Interface changes in a minibinder against a Zn(2)-C6 domain protein

The target was a Zn(2)-C6 fungal-type domain-containing protein from Pleosporales.

Target sequence: MTVYRCKRCEEKKLRCFVDTATGRCAGCISVGAECSLFVSEEEWEKVQREKRQKRLELARIEEDAARVRRELLEVEAREHDFADRDLAILNFQDRAKEQAEGSSAPGG

Starting binder sequence: LKIIIANISMLPENVGKLVMLMIRQGKSAKDIIKEIKKAAKEDKKYGYDVSIGPVEINGKDYIIIFISDESDREEDVKELKRQLKNQ

Computed backbone of the complex, before any changes:
Amino acid sequence: MTVYRCKRCEEKKLRCFVDTATGRCAGCISVGAECSLFVSEEEWEKVQREKRQKRLELARIEEDAARVRRELLEVEAREHDFADRDLAILNFQDRAKEQAEGSSAPGG
Amino acid sequence: LKIIIANISMLPENVGKLVMLMIRQGKSAKDIIKEIKKAAKEDKKYGYDVSIGPVEINGKDYIIIFISDESDREEDVKELKRQLKNQ
Repeated sequence: MTVYRCKRCEEKKLRCFVDTATGRCAGCISVGAECSLFVSEEEWEKVQREKRQKRLELARIEEDAARVRRELLEVEAREHDFADRDLAILNFQDRAKEQAEGSSAPGG
Repeated sequence: LKIIIANISMLPENVGKLVMLMIRQGKSAKDIIKEIKKAAKEDKKYGYDVSIGPVEINGKDYIIIFISDESDREEDVKELKRQLKNQ
């Protein structure tokens, strides 16, 4: 079992109650002791730097995802172009047959 | 009206640290409870639960976020009252 309480509460085997307005436990407040749960300005600044770094990392991942999506669309466009080319070849072949057959067909 | 998180030691260390950071950031009790409940669902091996209730201690009104089962609430309030006697 992981136990998370301030150093004073752990040493005295006390239940730890955290005041949300101060970030310190009730026991430490009542006796004027320093509370190890309190988040210092230095600790807060470290967390802000890590948060910014993760936001940047996420942005890079999102940019990569957008690039891959764009590449997929380009491949799909090439697939469509192949289908259009095949249809154009068939239409050209049909026109060549009609011209040859029309030229040799008896007037009548 | 003063909001107190009771028995934070019931939380895993990573969750407890997150709660303290949320407090430093000025997050609301609603947001803190939501995060603790989320962690409780994801980590079944710790078996904690979260509830909230008003409690009067020494003539002052508090909103207590309880991190324990229902059988521990009365003991938490008694212990908190004992710790607040010196204030």

All structures and outcomes here were computed predictions, and none was confirmed by experiment.

The first step made S9A, M20L and L21A in the binder. Loop residue Ser9 had touched target Arg5. In helix 1, Met20 had rested among target Tyr4, Val18, Gly23 and Leu37, and Leu21 against target Val39 and Val47. The variant was predicted to perform far worse than the starting design. It had no reliable placement, so lost hydrophobic packing was only a possible cause.

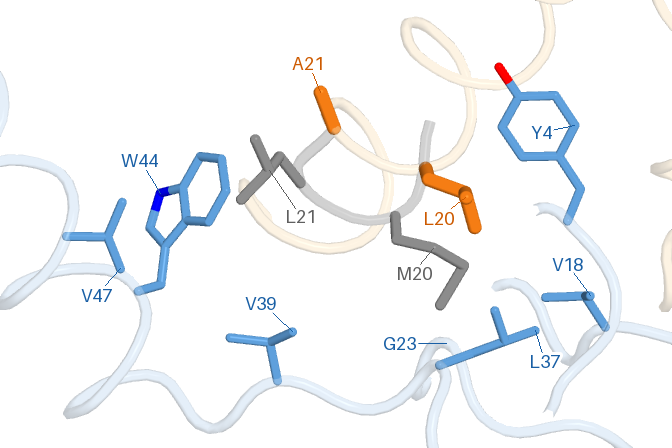
M20L and L21A near target Tyr4, Val18, Leu37 and Val39, with old side chains gray, new ones orange and target residues blue. Throughout, dashed lines are the polar contacts of just the one model drawn; only those that persist from model to model count as bonds in the text.

Next came I5V and R24Y. Ile5, in strand 1, had leaned on target Val18, while Arg24, in helix 1, had touched target Val39 and Trp44 and hydrogen-bonded to the Val39 backbone. The computed outcome was a more stable complex, and this became the working design. Val5 touched target Phe17 as well as Val18. Tyr24 kept the Val39 and Trp44 contacts and bonded to the target Leu37 backbone instead. An aromatic ring may have suited that hydrophobic patch, although neither change was tested alone.

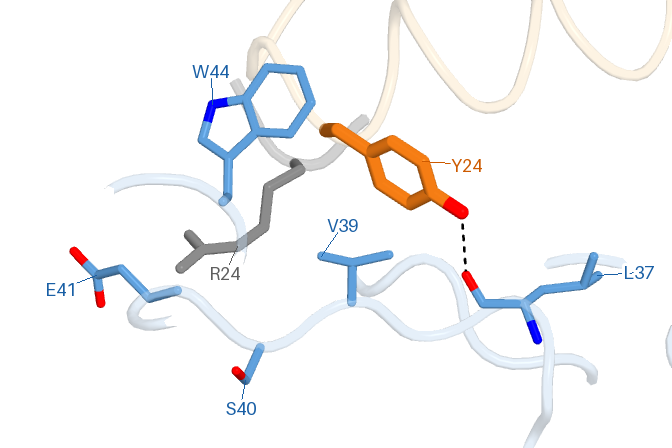
R24Y beside target Leu37, Val39 and Trp44.

N7W, L11W and Q87V followed. Strand residue Asn7 had rested on target Phe17, loop residue Leu11 had grazed target Val3 and Tyr4, and the backbone of terminal Gln87 had bonded to target Ser30. Predicted binding deteriorated sharply, and the changes were dropped. No dependable complex emerged; perhaps the tryptophans were too bulky for the strand and loop.

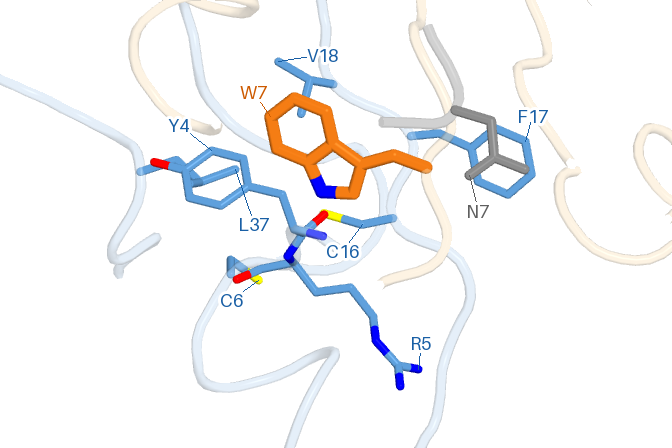
N7W, overlaid on the working design's pose, near target Cys16, Phe17 and Val18.

Another step paired V5W with E13Q. Val5 had touched target Phe17 and Val18, and Glu13, in helix 1, had met target Thr2 and Tyr4, pairing backbones with Thr2. The expected effect on affinity was strongly detrimental. The binder could not be placed with confidence, possibly because tryptophan crowded its strand away from the target's.

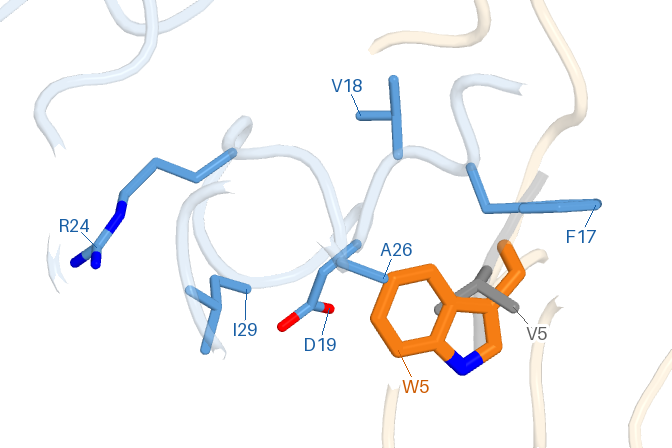
V5W beside target Phe17, Val18 and Asp19.

G16Q, E75D and D76N were made together. Gly16, in helix 1, had only brushed target Tyr4. In helix 3, Glu75 had touched target Arg15, while Asp76 had formed a salt bridge with it and rested on target Phe17. The prediction classed the mutant as severely affinity-reducing. Gln16 gained a hydrogen bond to the target Tyr4 backbone, but Asp75 hardly reached Arg15 and Asn76 offered it only a hydrogen bond. Losing the charge pair may have outweighed the gain.

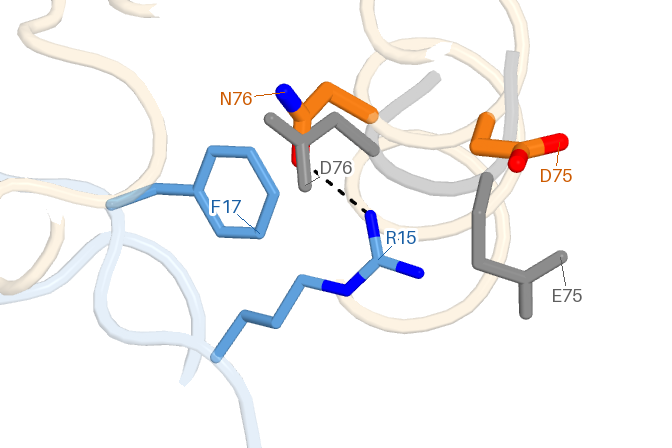
D76N and E75D beside target Arg15 and Phe17.

I8L and Y24R were examined next. Loop residue Ile8 had sat against target Tyr4, Cys16 and Val18, pairing backbones with Cys16; Tyr24 had engaged target Leu37, Val39 and Trp44. Modelled binding was greatly diminished. Leu8 kept the old contacts and added Leu37. Arg24 still touched Trp44 and formed a salt bridge with target Glu41, but lacked the Leu37 hydrogen bond and the Val39 contact. Those losses may have contributed, as may a shift in backbone pairing with target Thr20 from binder Ile4 to Ile3.

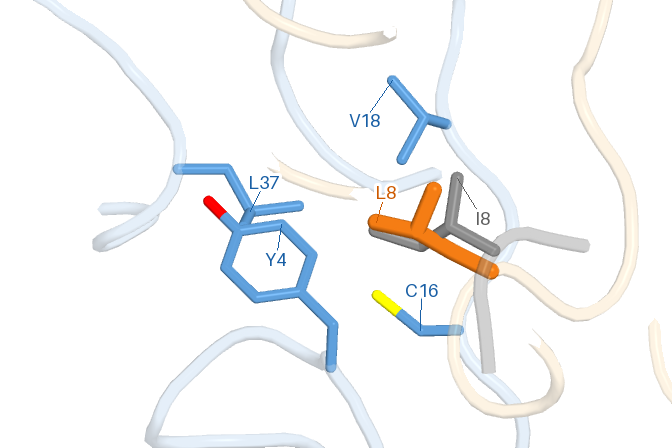
I8L among target Tyr4, Cys16, Val18 and Leu37.

The following step made I8K, I23L and D72N. Ile8 had touched target Tyr4, Cys16 and Val18, Ile23 in helix 1 had met target Thr20, and Asp72 in helix 3 had skimmed target Arg15. The variant was predicted to perform far worse than the working design. It gave no trustworthy pose. A charge at hydrophobic position 8 was a plausible burden, though not necessarily the whole cause.

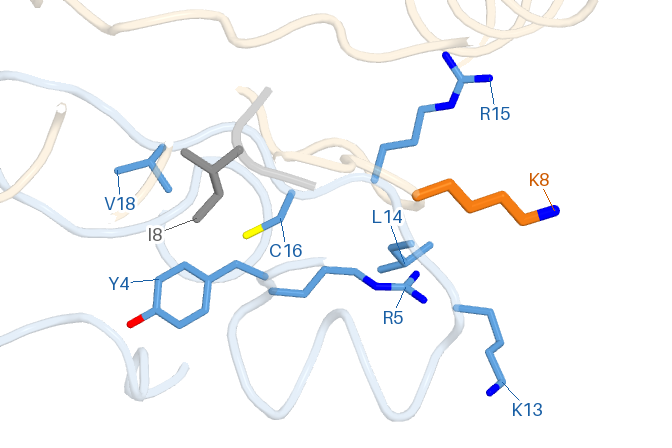
I8K, overlaid on the working design's pose, near target Tyr4, Cys16 and Val18.

I8K was then combined with V5G and A6V. Ile8 had the same partners as before, Val5 had touched target Phe17 and Val18, and Ala6 had paired backbones with Val18. The computed outcome was a less stable complex. Gly5 and Val6 made backbone bonds to Val18, and Lys8 kept its backbone bond to target Cys16 but stopped packing against it. Binder Ile4 also lost its bonding to target Thr20. Reduced packing and a flexible glycine may have loosened the strand.

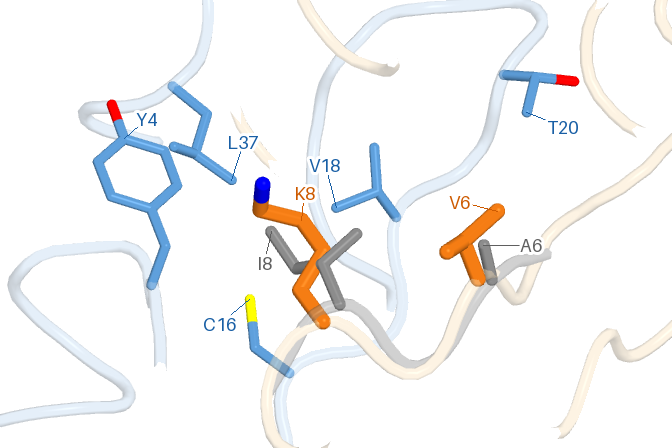
I8K and A6V near target Tyr4, Cys16, Val18 and Thr20.

S9M and E79H came next. Ser9 had touched target Arg5, Arg15 and Cys16 and hydrogen-bonded to the Cys16 backbone; Glu79, in helix 3, had lain against target Arg15 and Phe17. Predicted binding deteriorated greatly. No reliable arrangement was found, but losing either the serine hydroxyl or an acid near Arg15 could have mattered.

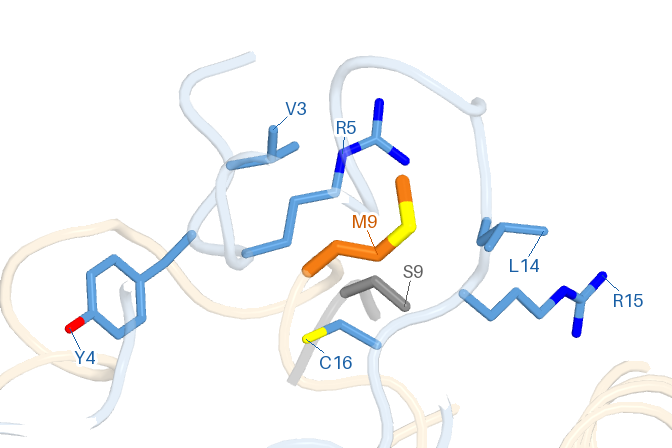
S9M near target Arg5, Arg15 and Cys16.

S9R and I23Y replaced the same serine and the isoleucine that had touched target Thr20. The expected effect on affinity was highly detrimental. The binder's position was left uncertain. Both replacements added bulk, and arginine might also have been repelled by target Arg5 and Arg15.

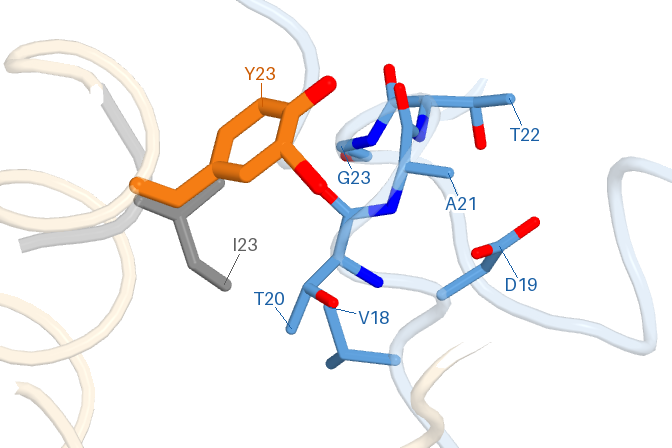
I23Y near target Val18, Thr20 and Gly23.

S9E and E75Q altered Ser9, with its bond to target Cys16, and Glu75, which had touched target Arg15. This mutant was computed to be strongly affinity-reducing, again without a credible pose. Since an acid fared no better than a base, size probably mattered more than charge at position 9, although every test there included other changes.

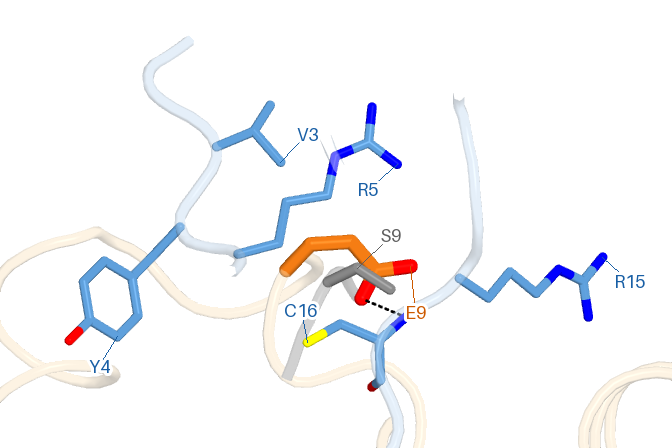
S9E near target Arg5, Arg15 and Cys16.

I23L and I33L were examined together. Ile23 had rested on target Thr20, while Ile33, in helix 2, had no lasting target contact. Modelled binding was essentially unaffected, and the working design stayed as it was. Leu23 still touched Thr20 and Leu33 remained off the interface, suggesting that a similar aliphatic side chain could do either job.

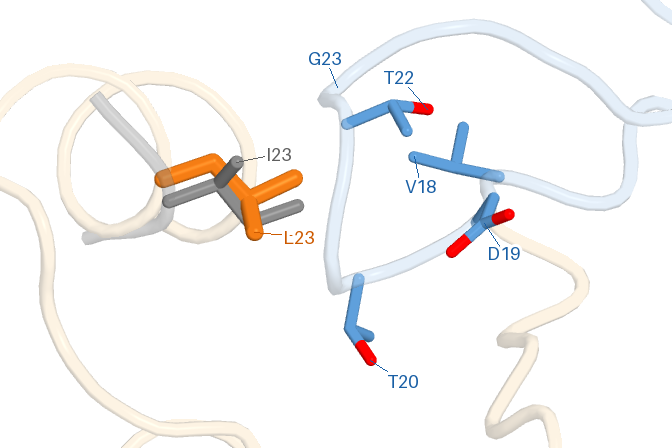
I23L near target Val18, Thr20 and Gly23.

The next pair was M20T and E79Q. Met20 had reached target Tyr4, Val18, Gly23 and Leu37, and Glu79 had touched target Arg15 and Phe17. The variant was predicted to perform far worse than the working design. Thr20 reached only Leu37, while Gln79 bonded to the Arg15 backbone and left Phe17. The short, polar threonine probably underfilled the hydrophobic site, though the lost acid may have added to the cost.

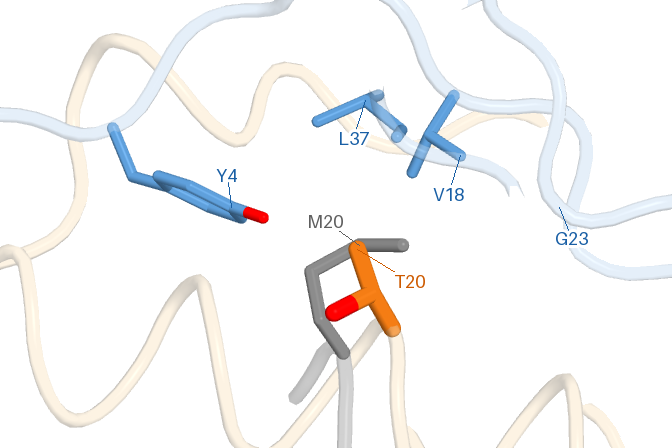
M20T among target Tyr4, Val18, Gly23 and Leu37.

A6I, M10A and R73K followed. Ala6 had paired backbones with target Val18; neither loop residue Met10 nor helix 3 residue Arg73 had consistently touched the target. The computed outcome was a more stable complex, and this became the working design. Ile6 kept the backbone pairing, Ala10 grazed target Met1, and Lys73 stayed clear. Binder Glu13 gained target Val3, while Val5 and Ser9 stopped packing against target Phe17 and Cys16, respectively. These contacts did not explain the gain, though isoleucine's preference for strands might have helped.

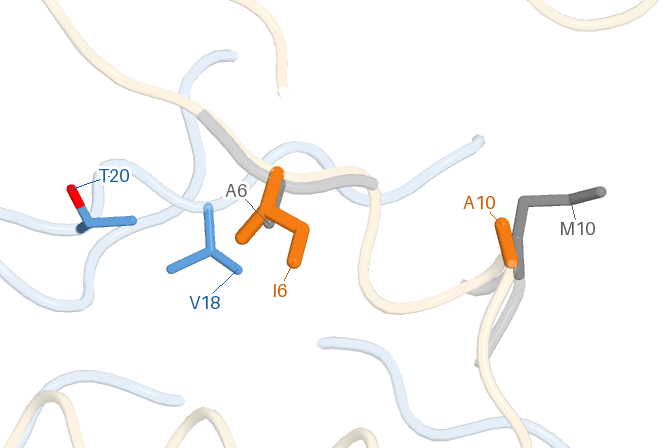
A6I and M10A, with target Val18 and Thr20.

Another step made I8L, A40S and E42K. Ile8 had touched target Tyr4, Cys16 and Val18, whereas Ala40 and Glu42, in helix 2, had been off the interface. Predicted binding persisted about unchanged, and the changes were not kept. Leu8 held the Cys16 backbone bond and traded Tyr4 for target Leu37; the other two stayed off the interface. Leucine thus appeared tolerable, pointing to Y24R, or the combination, in the earlier I8L and Y24R result.

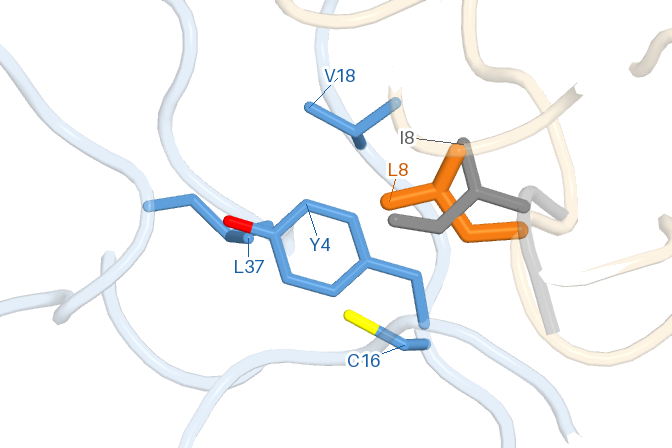
I8L beside target Tyr4, Cys16, Val18 and Leu37.

A10Q, E13M and K17R were made together. Ala10 had brushed target Met1, Glu13 had touched target Thr2 and Val3 and paired backbones with Thr2, and Lys17, in helix 1, had lain against target Tyr4. The expected effect on affinity was detrimental. Met13 touched Thr2 and Tyr4 without the backbone bond, and neither Gln10 nor Arg17 kept a steady contact. The hold on the target's N-terminal segment had probably weakened.

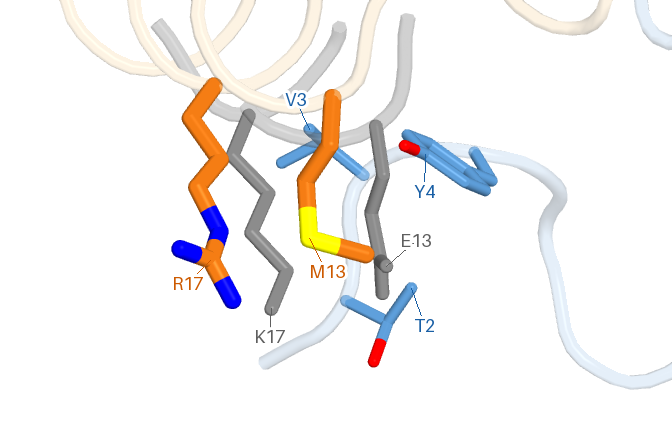
E13M and K17R near target Thr2, Val3 and Tyr4.

L1M and E42K changed the binder's first residue and a helix 2 residue, neither of which had steadily touched the target. The prediction classed the mutant as roughly affinity-neutral, and it was not adopted. The new residues also stayed off the interface, which likely explained the result.

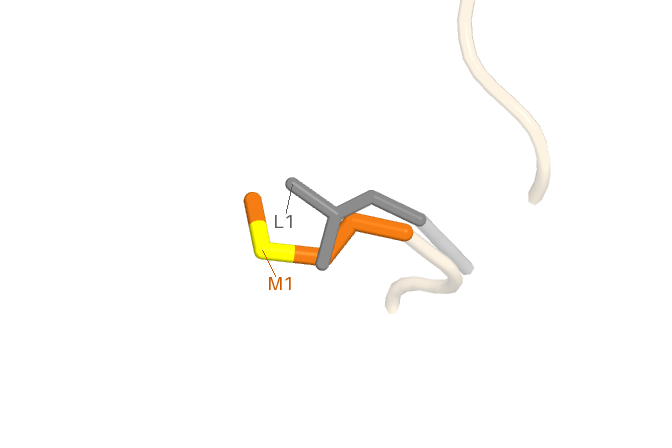
L1M, with no target residue close enough to be drawn.

The best design overall carried I5V, A6I, M10A, R24Y and R73K, and was predicted to bind far better than the start.

Final binder sequence: LKIIVINISALPENVGKLVMLMIYQGKSAKDIIKEIKKAAKEDKKYGYDVSIGPVEINGKDYIIIFISDESDKEEDVKELKRQLKNQ

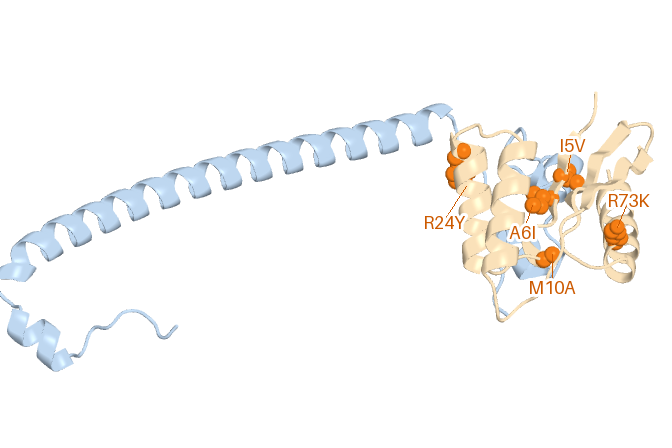
The final complex, with the target pale blue, the binder pale orange and side chains that differ from the start as orange spheres.

The predictions favored a binder whose residues 4, 6 and 8 paired backbones with target Thr20, Val18 and Cys16, with valine at 5, isoleucine at 6, isoleucine or leucine at 8, and a small hydrogen-bonding serine at 9. In helix 1, they favored Glu13 and Lys17 along the target's N-terminus, a long hydrophobic Met20 between target Tyr4, Val18 and Leu37, an aliphatic residue at 23, and aromatic Tyr24 against target Val39 and Trp44. In helix 3, they favored acidic Asp76 and Glu79 beside target Arg15 and Phe17. They disfavored variants with tryptophan in the strand, glycine at 5, lysine at 8, replacements at 9 or 20, or fewer acids near target Arg15. Because changes always came in groups, each preference for a single position remained an inference.